Engineer: The target is a glycosyltransferase family 1 protein from Rhizobiaceae.

Target sequence: MDLLRFFRTSRRPAAPAAEQNDLYIYRSAGPKRIVVVTLFDVARDKHDEIIAKVGKTFAGYDKIVYVTDLPEFLHFRAAGAAFEYFPSLAEQKRHHDTLSWRAYLAARWEIILAKWQPEHVLAYGANIDRFLAAAEEQA

Starting minibinder: SEEEERERRETQSRLLNLIMRLKDKVEEGDIDAADAIFEEILALAKDPELVRFVIEFIIKQFSKKNPIVKYYLKRLKKRLQ

Structure prediction before any mutation:
Amino acid sequence: MDLLRFFRTSRRPAAPAAEQNDLYIYRSAGPKRIVVVTLFDVARDKHDEIIAKVGKTFAGYDKIVYVTDLPEFLHFRAAGAAFEYFPSLAEQKRHHDTLSWRAYLAARWEIILAKWQPEHVLAYGANIDRFLAAAEEQA
Amino acid sequence: SEEEERERRETQSRLLNLIMRLKDKVEEGDIDAADAIFEEILALAKDPELVRFVIEFIIKQFSKKNPIVKYYLKRLKKRLQ
């Protein structure tokens, strides 16, 4: 059975040149396309594979932003990506007596979403909800 | 509405996470895991716009020569009819 026979329609865009050129100019001023990708509890040696896969999948996007709990950033920079750092649980414990990490990181996450306004959020390893649930409470 | 748009984008992001995992399992040849992920995709893609979103992404990113990919596309297309 040929699966292509079950597609009733493939709606390709028509290409009337003159009208689309005027609308094209107007439409090309639309919002930036950004993907945020979280890498919590992901080993460093897995980062390169993920960057390559995500970069290929979202090659047409304006920006890919990685949010990592590892303090190593050169590989993101080499890929032309932006990055944000969330301290690991171990790092949080070194400073737990001065603030509530869960509340602070939850607030920072909202700032990241407002800053980048991503079209999509992808997660490898623990997602943001799991990461925040594990985050150090104020002592 | 703005709230409906936000919910739609959140659902699309959840679908993309599943689709990326589906691709990994298909490439690994783990058909049982792939089928389980695909059923999650079907359960989440409740309306025709979401189904079309999934179809477009699979067409762009998966090998259409793979028989299981053809099978998944056939099942998704049935949801539009």

Analyst: All structures and effects of sequence changes here are inferred from computed predictions, not measured.

Engineer: What does Asn17Tyr + Phe57Lys + Lys77Tyr do to the starting binder?

Analyst: The modelled interface deteriorates sharply, leaving no reliable placement. Binder Asn17, on helix 1, had hydrogen-bonded to the backbone of target Val121 and Ala123, while Phe57, on helix 3, lay against target Phe58. Losing either could matter; binder Lys77 had no regular contact.

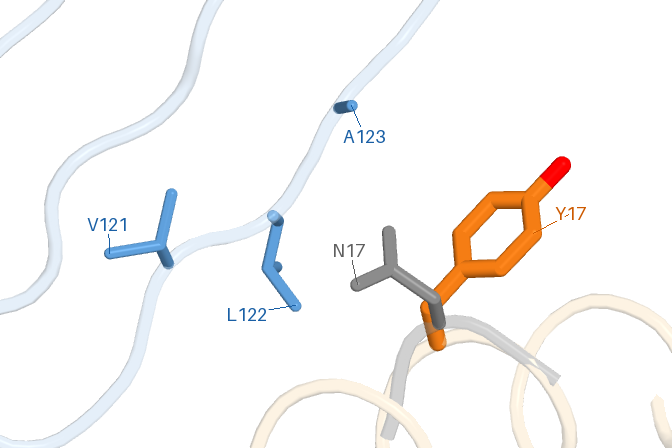
Asn17Tyr near target Val121, Leu122 and Ala123, with the old side chain gray, the new one orange and target residues blue. Here and below, any dashes link polar atoms that lie close in one sampled model; the discussion ignores those that don't recur across predictions.

Engineer: What about Ser13Thr + Glu27Asp + Phe57Tyr?

Analyst: This mutant ranks higher and becomes the running best. Binder Asp27 gains a salt bridge to target Lys53. Tyr57 keeps its ring against target Phe58, reaches target Thr57 and hydrogen-bonds to target Tyr61, presumably through the added hydroxyl. Thr13 keeps a hydrogen bond to target His120 but loses the one to Val121. The binder shifts, bringing its Arg9 against target Glu119. No single replacement can take the credit.

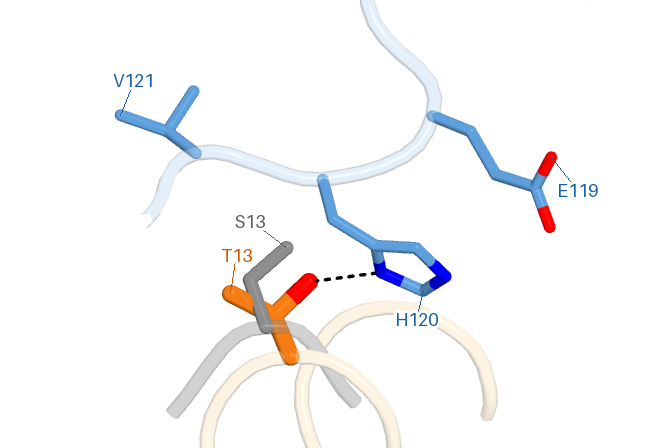
Ser13Thr beside target Glu119, His120 and Val121.

Engineer: On that background, how does Arg9Leu + Met20Gln + Lys23Met fare?

Analyst: It is predicted to weaken binding greatly, and its position becomes uncertain. Along binder helix 1, Arg9 had rested on target Glu119, Met20 had met target Tyr124, and Lys23 had grazed target Lys53. Removing arginine's charge or making position 20 polar could be responsible.

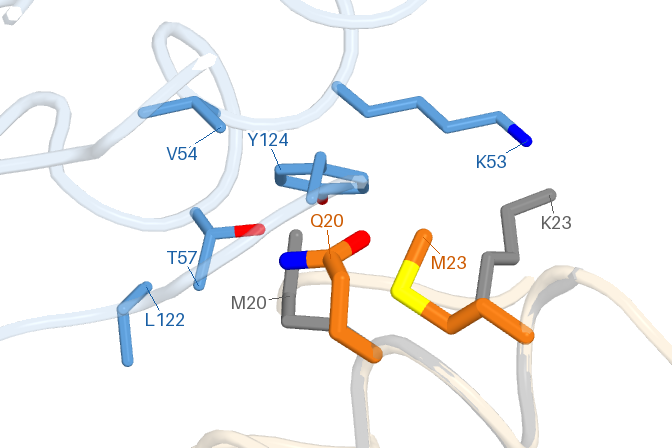
Met20Gln and Lys23Met with target Lys53, Thr57 and Tyr124.

Engineer: And Arg9Tyr alone?

Analyst: The predicted effect is strongly negative, with no dependable pose. A neutral aromatic ring seems a poor substitute for the binder's long, positive arginine beside the target's acidic Glu119.

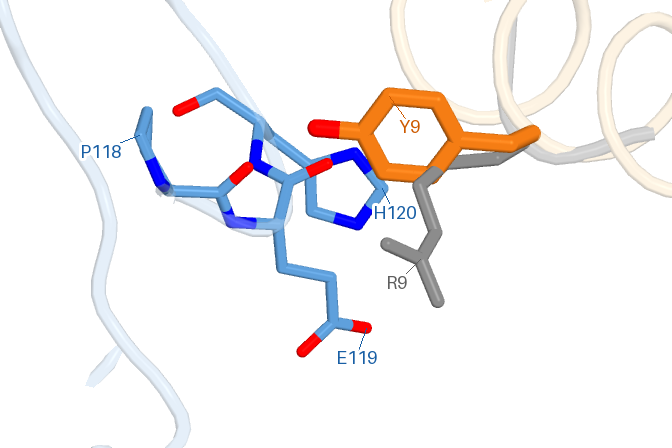
Arg9Tyr near target Pro118, Glu119 and His120.

Engineer: What happens with Gln12Met + Lys23Glu + Tyr57Leu?

Analyst: It ranks far lower and cannot be placed with confidence. Binder Gln12 and Lys23 had only brushed the target, whereas Tyr57 had engaged target Thr57, Phe58 and Tyr61. Leucine lacks both ring and hydroxyl, making it a plausible but unproven cause.

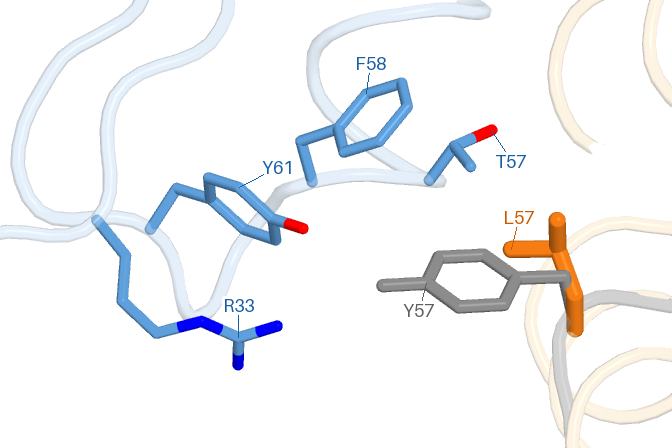
Tyr57Leu among target Arg33, Thr57, Phe58 and Tyr61.

Engineer: How about Gln61Ala, on helix 3?

Analyst: The modelled interface improves greatly, and this becomes the running best. Binder Ala61 sits against target Thr57, as glutamine did. Elsewhere, binder Arg21 gains a hydrogen bond to the backbone of target Ala123 and meets target Tyr124, while binder Met20 leaves Tyr124 and binder Tyr57 leaves target Thr57. A small, helix-favoring side chain may let the binder settle more comfortably.

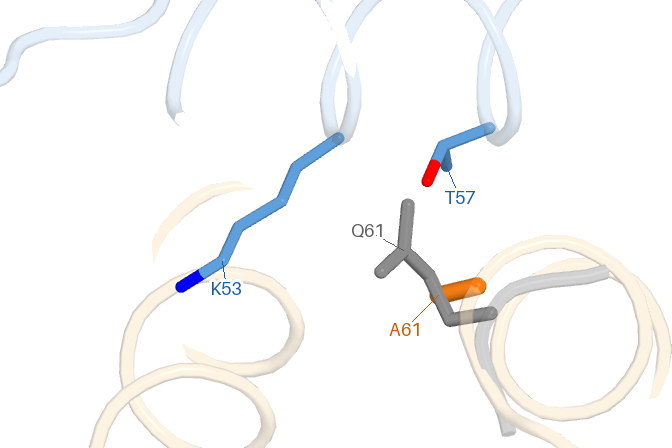
Gln61Ala beside target Lys53 and Thr57.

Engineer: With Ala61 in place, what does Leu16Ala + Lys23Gln + Tyr57Phe do?

Analyst: By the model, this mutant is much less likely to bind. Binder Leu16 had nestled against target Phe58 and His120; alanine only skims His120 and Leu122. Binder Phe57 still meets target Phe58 but lacks tyrosine's hydrogen bonds to target Arg33 and Tyr61, while Gln23 stays against target Lys53. The binder shifts, and its Arg9 and Met20 lose contacts. Reduced hydrophobic bulk and the missing hydroxyl may both contribute.

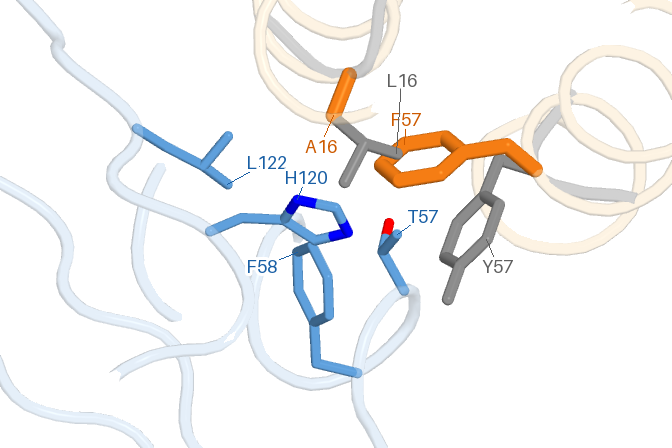
Tyr57Phe and Leu16Ala with target Thr57, Phe58, His120 and Leu122.

Engineer: And Leu44Ala, on helix 2?

Analyst: The ranking is essentially unchanged, so the running best keeps Leu44. Neither side chain has a lasting contact with the target, which fits that result.

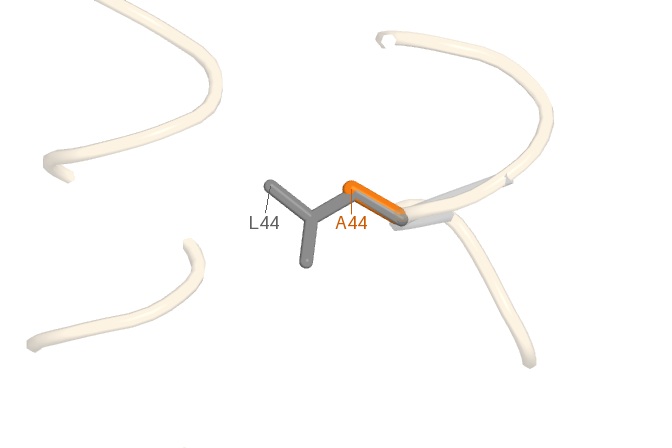
Leu44Ala, with no target residue near enough to draw.

Engineer: What comes of Lys60Tyr + Phe62Glu + Ser63Asp?

Analyst: The predicted effect is negative. In the loop after helix 3, binder Glu62 turns a glancing contact with target Lys56 into a salt bridge, while Asp63 loses touch. Binder position 60 trades target Thr57 for Lys56. Meanwhile, binder Asn17 loses its bond to target Val121, and Ala61 leaves target Thr57. The new charge pair apparently cannot offset those losses.

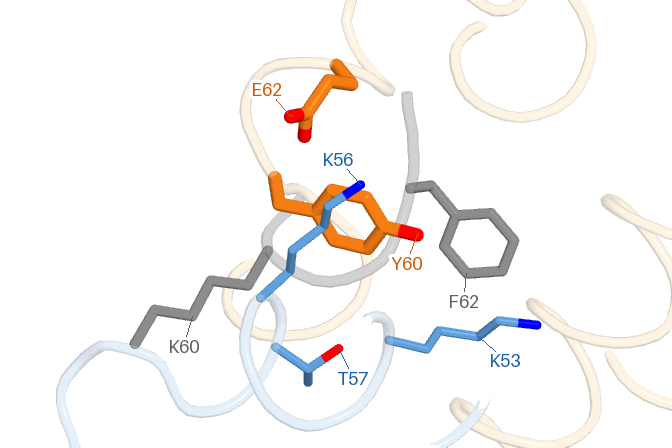
Lys60Tyr and Phe62Glu near target Lys53, Lys56 and Thr57.

Engineer: How does Arg9Ala + Asn17Arg + Ala61Arg compare?

Analyst: It ranks far lower, with no trustworthy arrangement of the pair. The binder gives up its arginine beside target Glu119, its amide bonded to the target's strand backbone, and its small residue against target Thr57. Any of these might be costly.

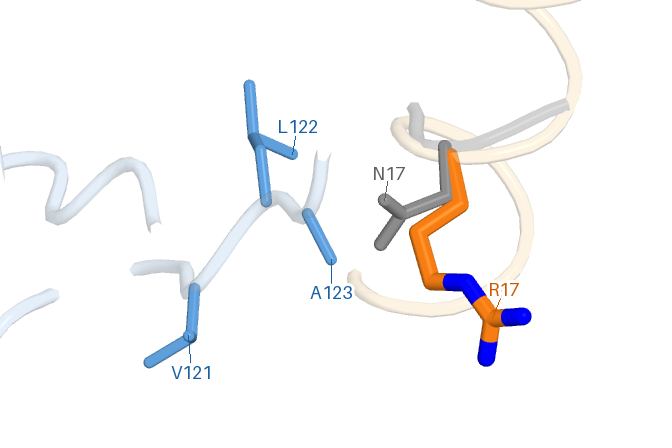
Asn17Arg beside target Val121, Leu122 and Ala123.

Engineer: What about Leu16Phe + Ala61Gln + Phe62Val?

Analyst: The modelled interface deteriorates severely. The binder adopts a different pose, where none of these positions keeps its target contacts. Phenylalanine may be too bulky for leucine's place against target Phe58 and His120, and restoring binder Gln61 undoes an earlier gain.

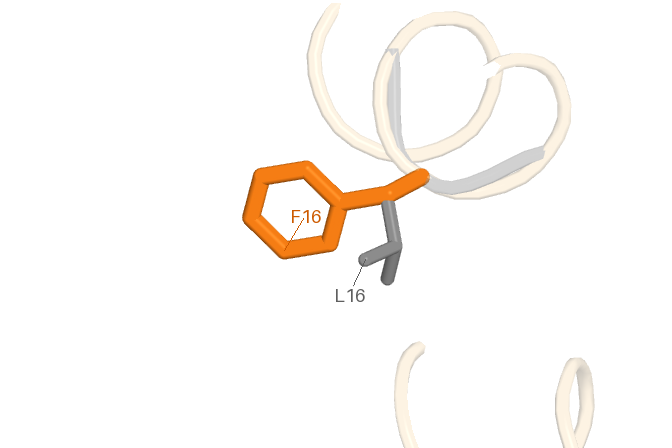
Leu16Phe, with no target residue within drawing range.

Engineer: And Arg9Lys + Leu16Phe + Asp27Tyr?

Analyst: Binding is predicted to weaken greatly, and no clear pose emerges. Binder Tyr27 cannot replace aspartate's salt bridge to target Lys53, and position 16 again grows. Lys9 preserves the binder's positive charge, but the accompanying replacements obscure whether that would suffice beside target Glu119.

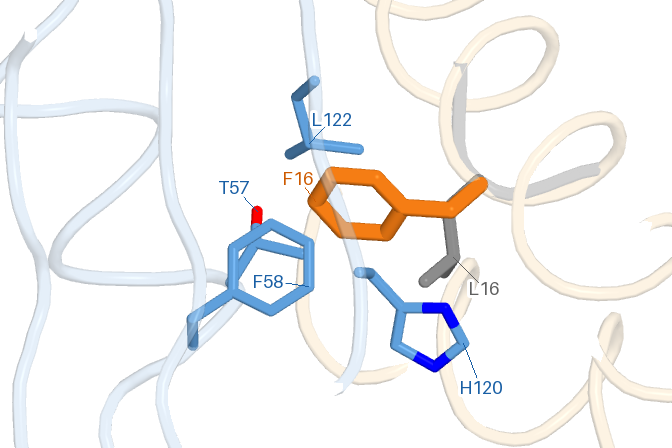
Leu16Phe among target Thr57, Phe58, His120 and Leu122.

Engineer: What does Arg9Gln + Gln12Ala + Ala61Leu give?

Analyst: A strongly negative predicted effect, with the placement unresolved. Binder Gln12 had hardly met target His120, so likelier causes are losing Arg9 or crowding target Thr57 with leucine.

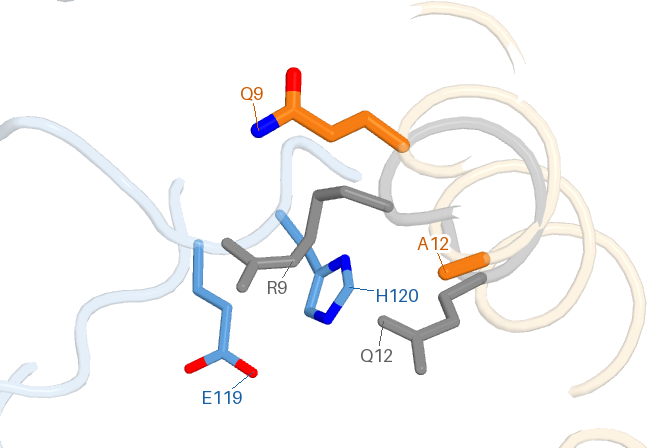
Arg9Gln and Gln12Ala near target Glu119 and His120.

Engineer: How about Arg21Gln, on helix 1?

Analyst: It ranks about level, and the running best keeps Arg21. Glutamine gives up both the backbone hydrogen bond to target Ala123 and the contact with target Tyr124. Those interactions therefore seem dispensable, and probably do not explain the gain from Gln61Ala.

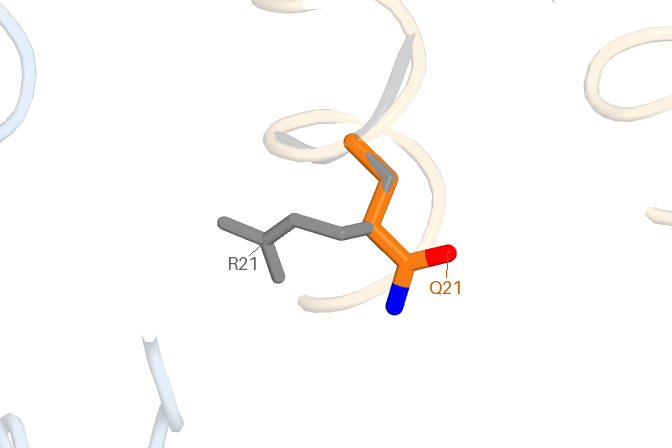
Arg21Gln, with no target residue close enough to show.

Engineer: And Arg9Gln by itself?

Analyst: The model finds it far less likely to bind and offers no convincing pose. Glutamine is polar and flexible, but shorter than arginine and neutral. Together with Arg9Tyr, this suggests the binder needs reach, positive charge or both beside target Glu119.

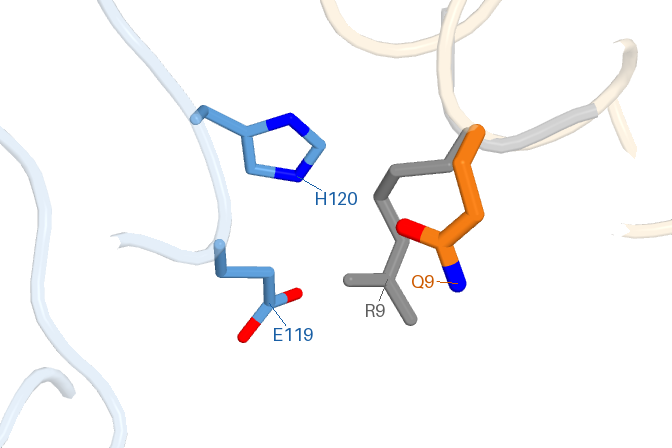
Arg9Gln beside target Glu119 and His120.

Engineer: What happens with Leu16Val + Lys60Gly + Phe62His?

Analyst: The modelled interface deteriorates drastically, and the binder has no settled position. Valine may fall short of target Phe58 and His120, while glycine removes the side chain that lay on target Thr57. Both also suit helices less well. Binder Phe62 had only grazed target Lys56, though the three effects cannot be separated.

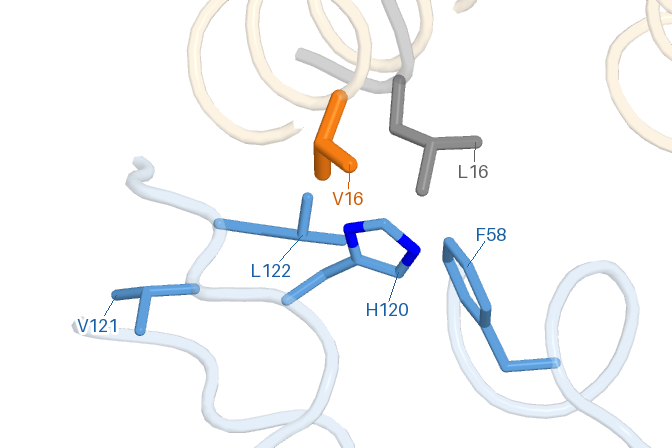
Leu16Val with target Phe58, His120, Val121 and Leu122.

Engineer: How does Glu2Leu + Arg14Lys + Lys23Val fare?

Analyst: It is predicted to strengthen binding and becomes the running best. Binder positions 2 and 14 make no sustained target contact before or after. Val23 rests against target Lys53 as lysine did, perhaps benefiting from the removal of a like charge. Binder Tyr57 also regains target Thr57, and the backbone of binder Phe62 hydrogen-bonds to target Lys56. Which replacement helps remains unresolved.

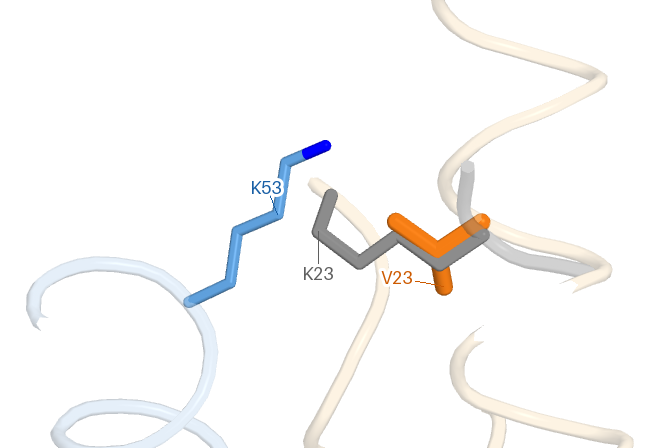
Lys23Val beside target Lys53.

Engineer: Which design is best overall?

Analyst: The one carrying Glu2Leu + Ser13Thr + Arg14Lys + Lys23Val + Glu27Asp + Phe57Tyr + Gln61Ala. It ranks far higher than the start, with a confidently predicted interface.

Final sequence: SLEEERERRETQTKLLNLIMRLVDKVDEGDIDAADAIFEEILALAKDPELVRFVIEYIIKAFSKKNPIVKYYLKRLKKRLQ

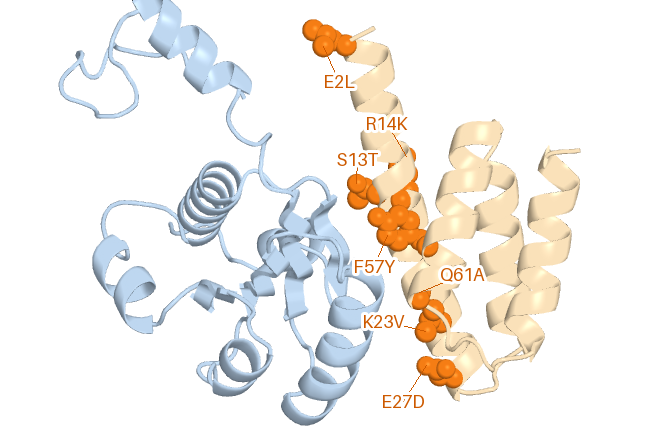
The whole final complex, with the target pale blue, the binder pale orange and side chains that differ from the start as orange spheres.

Engineer: What does this target want from a binder?

Analyst: Along the target's stretch from Glu119 to Ala123, the predictions favor four residues on binder helix 1. Arg9 lies against target Glu119 and His120, Thr13 hydrogen-bonds to His120, Leu16 supplies moderate hydrophobic bulk against target Phe58 and His120, and Asn17 offers an amide to the strand's backbone. Arg9 has the clearest support, since the others change only in combinations.

On the target's helix, they favor surrounding Lys53 with the binder's acidic Asp24 and Asp27 and nonpolar Met20 and Val23. From binder helix 3, they favor aromatic Tyr57 against target Phe58, with Lys60 and a small residue at 61 against target Thr57. Alanine there is the only gain traced to a single replacement.

The predictions argue against tyrosine or glutamine at binder position 9 and glutamine at 61. Less directly, they disfavor resizing Leu16, replacing Asn17 or removing the ring at 57. Binder Arg21 and Leu44 appear more tolerant. Overall, they favor preserving contacts with both the target's strand and its helix over gaining a salt bridge at their expense.